Target, a GGDEF domain-containing protein from a Campylobacterota bacterium (possibly one domain of it): MKNRLIQQIHENFITYLEKILEHTHEYEYRKRRYKVEYTIALYIAKESIDSEYIRKHVRDTDKLVVLDSNLVAMIFDFADEEAGFKAAENILSFIEPKLSNDEIYISVVNSKDAIDVDEHIRKALNLLMENIESGFRDIPEYPIF

Starting design, a 73-residue minibinder: NEYDQLKDELKQAMRQGREEFRAAGGDREGQMAAIRNFMARLQALQAKFPSYAKNLQTIYNLKQADLDALEAQ

The two are predicted to dock like this:
Amino acid sequence: MKNRLIQQIHENFITYLEKILEHTHEYEYRKRRYKVEYTIALYIAKESIDSEYIRKHVRDTDKLVVLDSNLVAMIFDFADEEAGFKAAENILSFIEPKLSNDEIYISVVNSKDAIDVDEHIRKALNLLMENIESGFRDIPEYPIF
Amino acid sequence: NEYDQLKDELKQAMRQGREEFRAAGGDREGQMAAIRNFMARLQALQAKFPSYAKNLQTIYNLKQADLDALEAQ
């Protein structure tokens, strides 16, 4: 059966990719310049996410990108795999309590798992759709392949 | 609770799969082996957590599709 959230992501895939891409230049620069990693996390719910509340808790080095009323992206600077998952869980703690139910899906992808920024974003979007399909909430460490 | 235990073990299996896939570099046979190993770990988790077997089977089927696509290249 087709899930409405998966359909939303599929129908808007390129638009969401382009919106995230617009905010990745400085992270790609620092990755190349200083040999550091960054992490992209995506959050989707069946209802609107209070992005302005999240914004109050975003560090200056990180980026919140609002993709849709129910879908947000975070870019965590200087975040290896472990730090990226912890940062993603912290942001989740500002989203989940404000939802009328606890149905939220997440994907977390480190820059080390992609050859370039385009693949990085595509993996995050694809992993999000896979996590929705599987029905596992929260952030499992999911093989991107 | 059972779901939290499953999540922890699934995260461990995923980390191992990712590490094995990375270790293969660009070697397609190594990448395919990493996916097959992960799928075997999912079967073990299905046996351990039968209440979530359907969810785990969904991931398994997604990885089988990934494997088929990689073989077609």
């Amino acid at each position: 059966m087709k899930n409405r959230l998966i359909q939303q992501i599929h129908e808007n895939f390129i638009t969401y990719l382009e919106k995230i891409l617009e905010h990745t230049h400085e992270y790609e620069y620092r990755k190349r310049r200083y040999k550091v990693e960054y992490t992209i996390a995506l959050y989707i719910a069946k209802e609107s996410i209070d992005s302005e509340y999240i914004r109050k808790h975003v560090r200056d080095t990180d980026k919140l990108v609002v993709l849709d009323s129910n879908l947000v992206a975070m870019i965590f600077d200087f975040a290896d795999e472990e730090a990226g998952f912890k940062a993603a869980e912290n942001i989740l703690s500002f989203i989940e309590p404000k939802l009328s139910n606890d149905e939220i899906y997440i994907s977390v992808v480190n820059s080390k798992d992609a050859i370039d920024v385009d693949e990085h974003i595509r993996k995050a979007l694809n992993l999000l759709m896979e996590n929705i399909e599987s029905g596992f909430r929260d952030i499992p460490e999911y093989p991107i392949f | 609770n059972e779901y939290d235990q499953l999540k922890d073990e699934l995260k461990q299996a995923m980390r191992q799969g990712r590490e094995e896939f990375r270790a293969a570099g660009g070697d397609r046979e190594g990448q395919m082996a990493a996916i097959r190993n992960f799928m075997a770990r999912l079967q073990a988790l299905q046996a351990k957590f039968p209440s979530y077997a359907k969810n785990l089977q969904t991931i398994y089927n997604l990885k089988q599709a990934d494997l088929d696509a990689l073989e077609a290249q």

The site combines helical target residues, including E81, F85, E130, E133 and S134, with loops carrying K112, D113 and G135 through F145. Its aromatic side chains lie among many acidic ones. The binder meets it mainly through helices 1 and 3.

All structures and binding effects here are model predictions, and experiments might show otherwise. Each design is made from, and compared with, the working design, the best so far.

## Design 1: K11A/R22H

For K11A/R22H, predicted binding is lower. In helix 1, K11 forms a salt bridge with target E89, and R22 with target E81 and D113. Alanine and a mostly neutral histidine would give up these charge pairs, although the variant cannot be placed reliably.

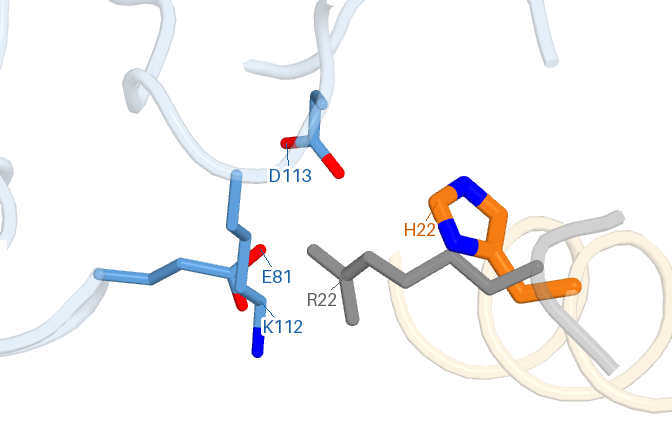
R22H beside target E81, K112 and D113, with the old side chain gray, the new one orange and target residues blue. Here and below, any dashes link polar atoms that lie close in one sampled model; some don't hold up in repeat predictions, and the text doesn't count them.

## Design 2: F38M/N55Y

With F38M/N55Y in place, the binder is predicted to fall far short of the working design. F38 in helix 2 rests on target P143, while N55 in helix 3 hydrogen-bonds to the target's S134 backbone. Losing the ring or crowding that bond could be responsible, but the new pose is uncertain.

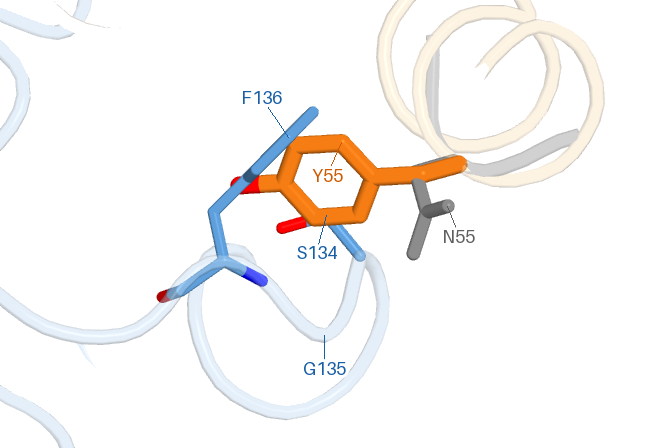
N55Y overlaid on the earlier pose, near target S134, G135 and F136.

## Design 3: K11R/R15H/N55S

The prediction for K11R/R15H/N55S is worse binding. Histidine probably weakens the salt bridges from R15, in helix 1, to target E82 and E141, and serine may not reach the target's S134 backbone. With no dependable pose, the cause stays open.

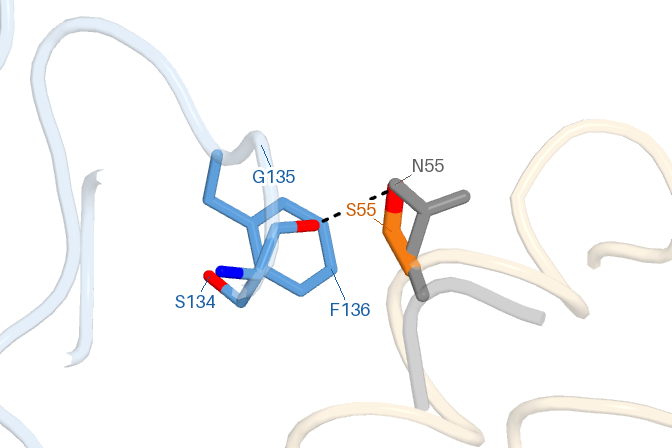
N55S near target S134, G135 and F136.

## Design 4: R22S

When R22S is introduced, predicted binding declines. No clear pose emerges, but serine is short and uncharged. Pairing with target E81 and D113 therefore seems to outweigh the arginine's closeness to the positive target K112.

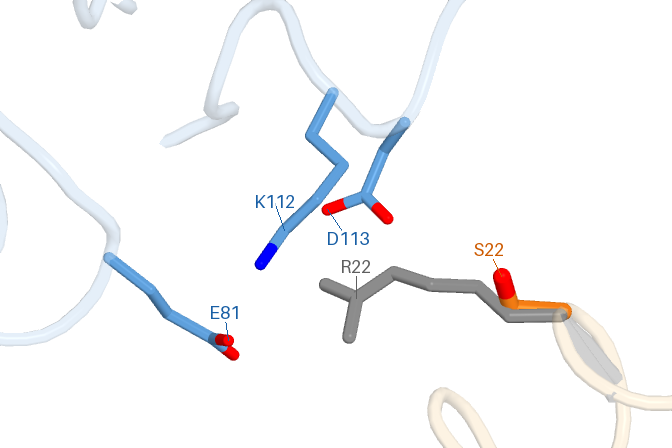
R22S overlaid on the earlier pose, near target E81, K112 and D113.

## Design 5: L62Q

For L62Q, predicted binding is much higher. Leucine in helix 3 only packs against target E130. Glutamine keeps that contact and hydrogen-bonds to the target's E130 backbone, E133 and Y142, so its amide appears to satisfy polar groups that leucine cannot. Binder Y3 and K11 also gain packing on target R137 and E141, respectively. This becomes the working design.

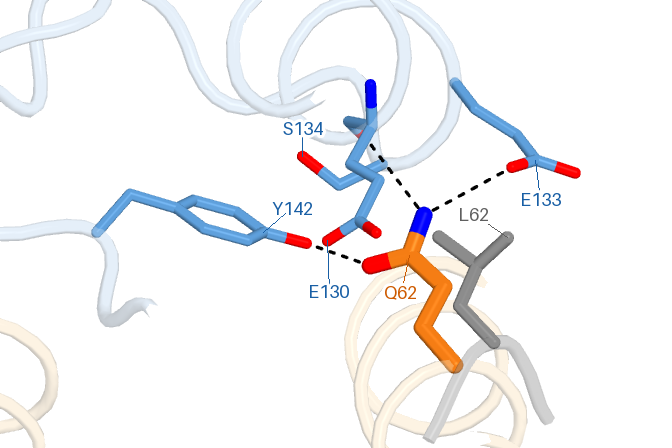
L62Q among target E130, E133, S134 and Y142.

## Design 6: R22S

With R22S in place, now alongside Q62, the binder is predicted to underperform the working design by a wide margin. Serine makes no lasting contact, and the bridges to target E81 and D113 vanish. Binder M14 and K63 also lose contacts, suggesting that R22 steadies the wider interface.

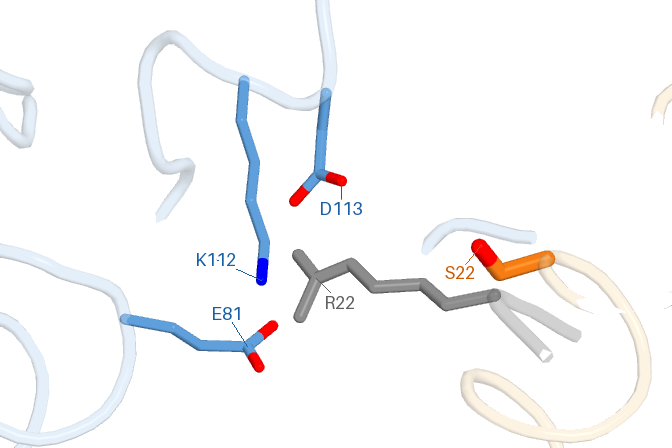
R22S beside target E81, K112 and D113.

## Design 7: K63M

The prediction for K63M is much worse binding. K63 in helix 3 pairs with target E130, hydrogen-bonds to the target's P143 backbone and lies against its F145. Methionine retains only the packing, which points to the charged amino group as the valuable part.

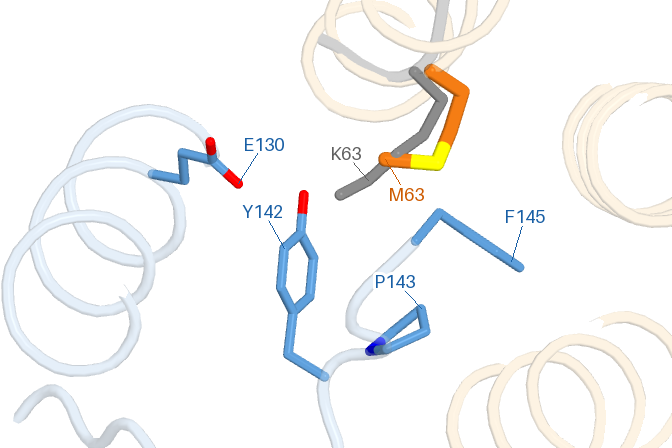
K63M with target E130, Y142, P143 and F145.

## Design 8: L56V/Q62M/D66K

When L56V/Q62M/D66K is introduced into helix 3, predicted binding holds about steady. V56 still touches target F136, while M62 packs on target E130 and E133 without glutamine's hydrogen bonds. K66 grazes target F145 and removes a negative charge near target E130, and binder K63 gains a bond to the F145 backbone. Gains and losses may cancel, and the swaps are not kept.

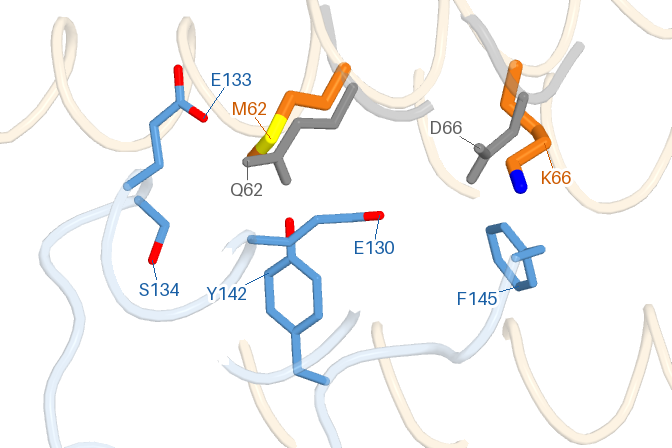
Q62M and D66K with target E130, E133, S134, Y142 and F145.

## Design 9: L10E/Q62R

For L10E/Q62R, predicted binding is much lower. L10 in helix 1 packs on target F136, where a carboxylate is a poor substitute, and arginine may not fit the hydrogen bonds made by Q62. The pose is unresolved, leaving both explanations tentative.

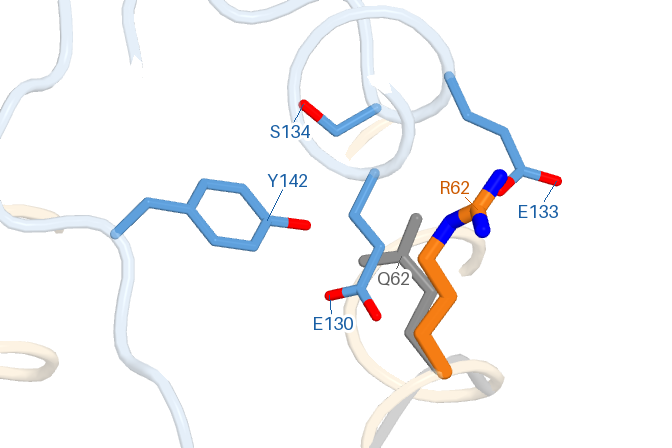
Q62R overlaid on the earlier pose, near target E130, E133, S134 and Y142.

## Design 10: Y3E/K7P

With Y3E/K7P in place, the binder is expected to trail the working design by far, and its placement is uncertain. Y3 lies against target F136 and R137, and K7 pairs with target D138. The swaps remove both ring and positive charge, and proline may distort helix 1.

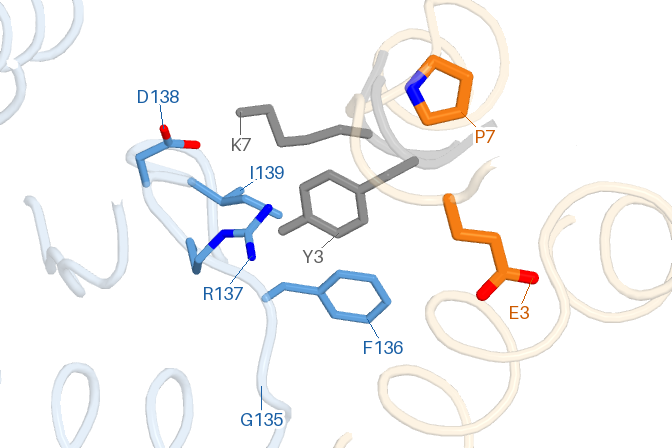
Y3E and K7P overlaid on the earlier pose, along target G135 through I139.

## Design 11: Q62M

The prediction for Q62M alone is much worse binding. Methionine packs on target E130 and E133 but loses the amide's hydrogen bonds, and binder K63 releases the target's P143 backbone. This suggests that L56V, D66K or both offset a real cost in design 8.

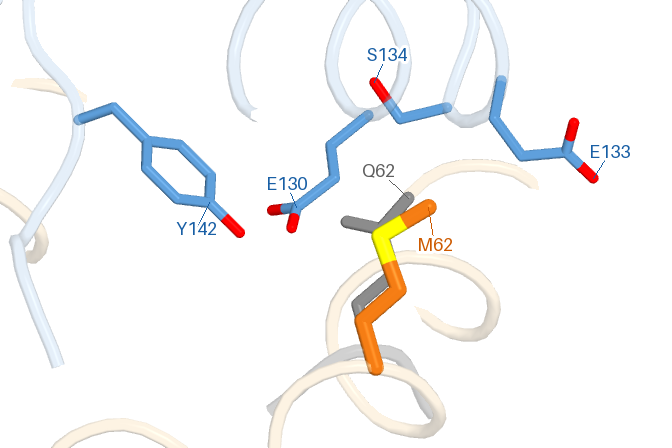
Q62M among target E130, E133, S134 and Y142.

## Design 12: Y3F

When Y3F is introduced, predicted binding declines sharply. The ring still meets target F136, but both the packing on target R137 and the hydrogen bond to its backbone disappear, as does binder R15's bridge to target E141. The tyrosine hydroxyl probably anchors this end of helix 1.

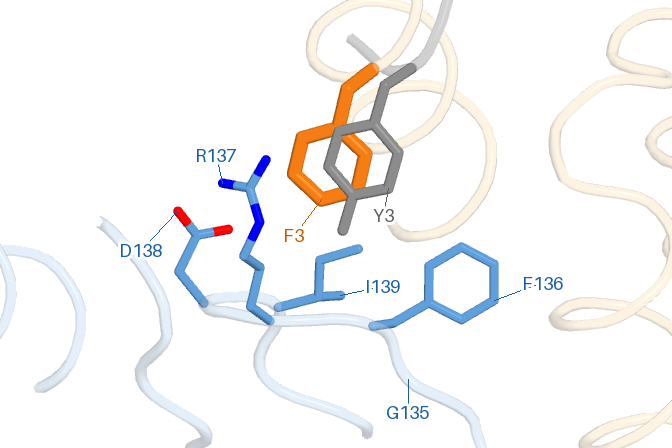
Y3F along target G135 through I139.

## Design 13: F21V/N55H/T58E

For F21V/N55H/T58E, predicted binding is much lower, with no trustworthy pose. Valine shortens the side chain that reaches from helix 1 to target F145, histidine may disturb the bond to the target's S134 backbone, and E58 in helix 3 brings negative charge toward target E133. Any of these could contribute.

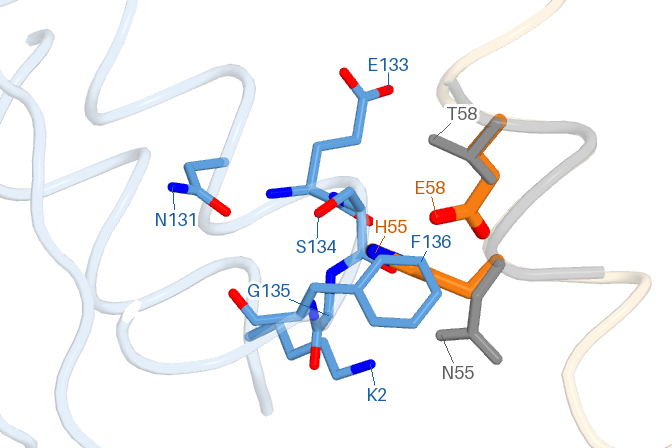
N55H and T58E overlaid on the earlier pose, near target K2, N131 and E133 through F136.

## Design 14: K11R

With K11R in place, the binder is predicted to underperform the working design substantially. Arginine keeps the bridge to target E89 and adds one to E141, but loses lysine's packing on target I139 and E141. Binder Y3 also slips off target R137. Fit may matter more here than added charge pairing, though the contacts hardly explain so large a drop.

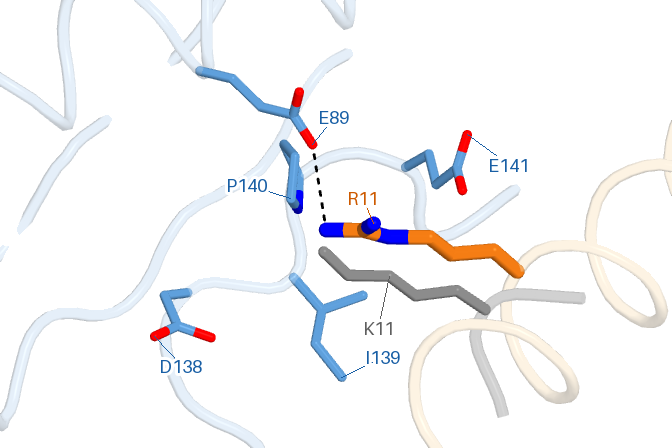
K11R with target E89 and D138 through E141.

## Design 15: N55M/I59V

The prediction for N55M/I59V is much worse binding. M55 touches target G135 and F136 but gives up the bond to the S134 backbone. The smaller V59, also in helix 3, keeps target F136 while losing S134 and Y142. Either loss could loosen the helix, and binder K63 loses its bond to target P143.

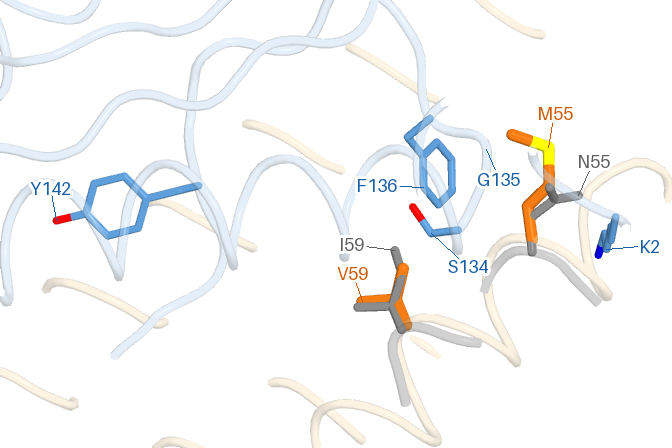
N55M and I59V with target K2, S134, G135, F136 and Y142.

## Design 16: K11D/Q62N

When K11D/Q62N is introduced, predicted binding declines steeply. D11 would face the acidic target E89 and E141, while asparagine, one carbon shorter than glutamine, may fall short of target E133 and Y142. The model settles on no firm pose to check either idea.

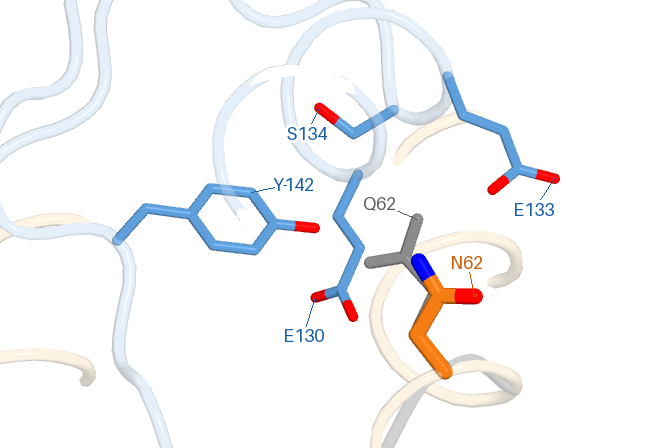
Q62N overlaid on the earlier pose, near target E130, E133, S134 and Y142.

## Design 17: K54E/D66K

For K54E/D66K, predicted binding is higher. Position 54 in helix 3 makes no persistent contact with either side chain. K66 replaces an aspartate close to target E130 and packs on target F145, whose backbone gains a bond from binder K63. Relief of repulsion is plausible and fits design 8, although D66K is never tested alone. Both swaps enter the working design.

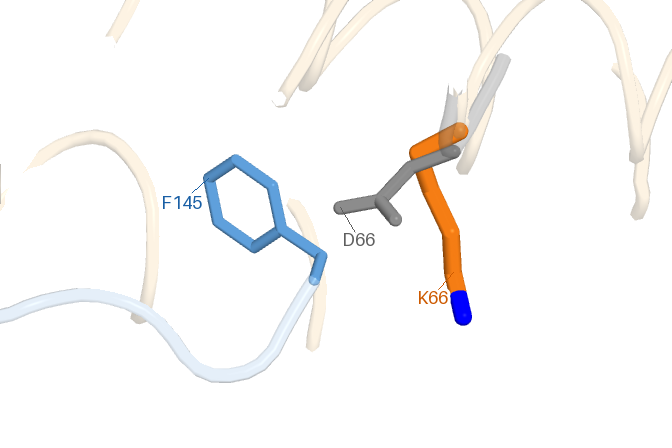
D66K beside target F145.

## Design 18: R18L

With R18L in place, the binder is predicted to underperform the working design. R18 in helix 1 pairs with target E81, packs on target F85 and P143, and hydrogen-bonds to the target backbone at E141 and Y142. Leucine merely brushes target E81 and I144, apparently lacking the necessary reach and polarity.

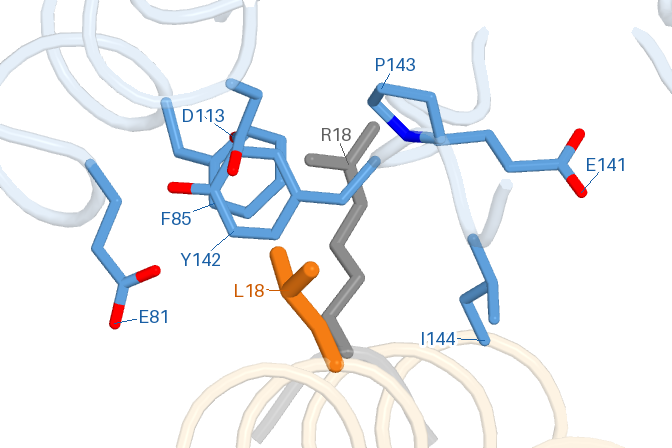
R18L with target E81, F85, D113 and E141 through I144.

## Design 19: F21Y/L56V/A69E

The prediction for F21Y/L56V/A69E is better binding. Y21 and V56 pack on target F145 and F136, respectively, as their predecessors do, and position 69 in helix 3 stays clear of the target. Binder K7 and R15 lose bridges to target D138 and E82, so the contacts do not explain the gain. All three swaps are kept.

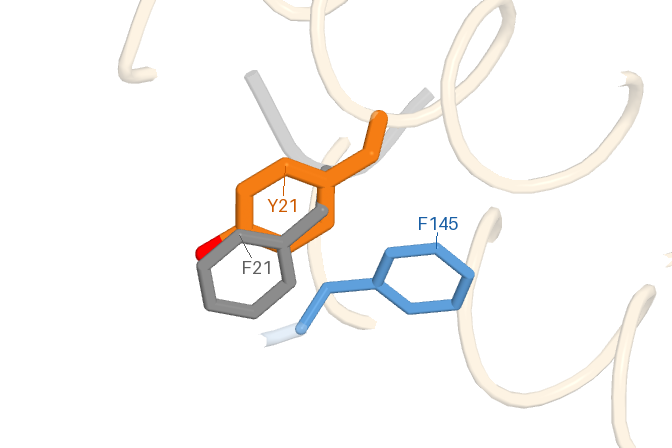
F21Y beside target F145.

## The final design and the site's preferences

The best design overall is F21Y/K54E/L56V/L62Q/D66K/A69E, predicted to bind far better than the start, with a confidently modelled interface.

Final sequence: NEYDQLKDELKQAMRQGREEYRAAGGDREGQMAAIRNFMARLQALQAKFPSYAENVQTIYNQKQAKLDELEAQ

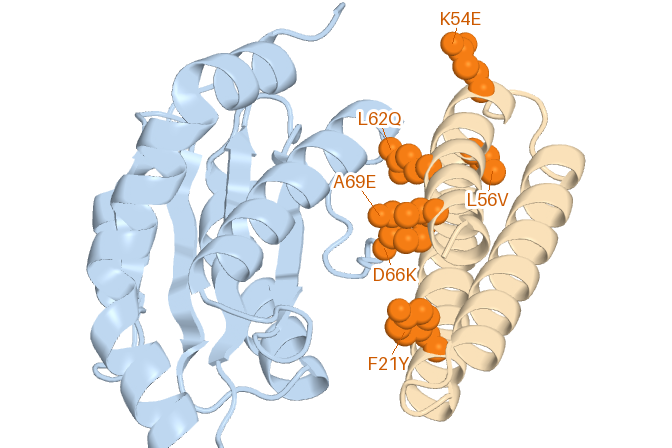
The final complex, with the target pale blue, the binder pale orange and side chains that differ from the start as orange spheres.

The predictions favor nonpolar cover for the target's loop, with binder L6, L10, V56 and I59 around target F136, M14 and F38 on target P143, and an aromatic residue at 21 against target F145. Around this they favor specific polar side chains on the binder: tyrosine at 3 for the R137 backbone, glutamine at 62 for E130, E133 and Y142, and lysine at 63 for the P143 and F145 backbone. Asparagine at 55 also looks useful, though it is only changed alongside other swaps.

Toward the target's acidic E81 and D113, the predictions favor arginines at binder positions 18 and 22, and at position 11 they prefer lysine to arginine. They disfavor trading hydrogen-bonding groups for purely nonpolar ones, even of similar size. Less certainly, they disfavor proline in helix 1 and carboxylates facing target F136 or its neighboring acidic residues.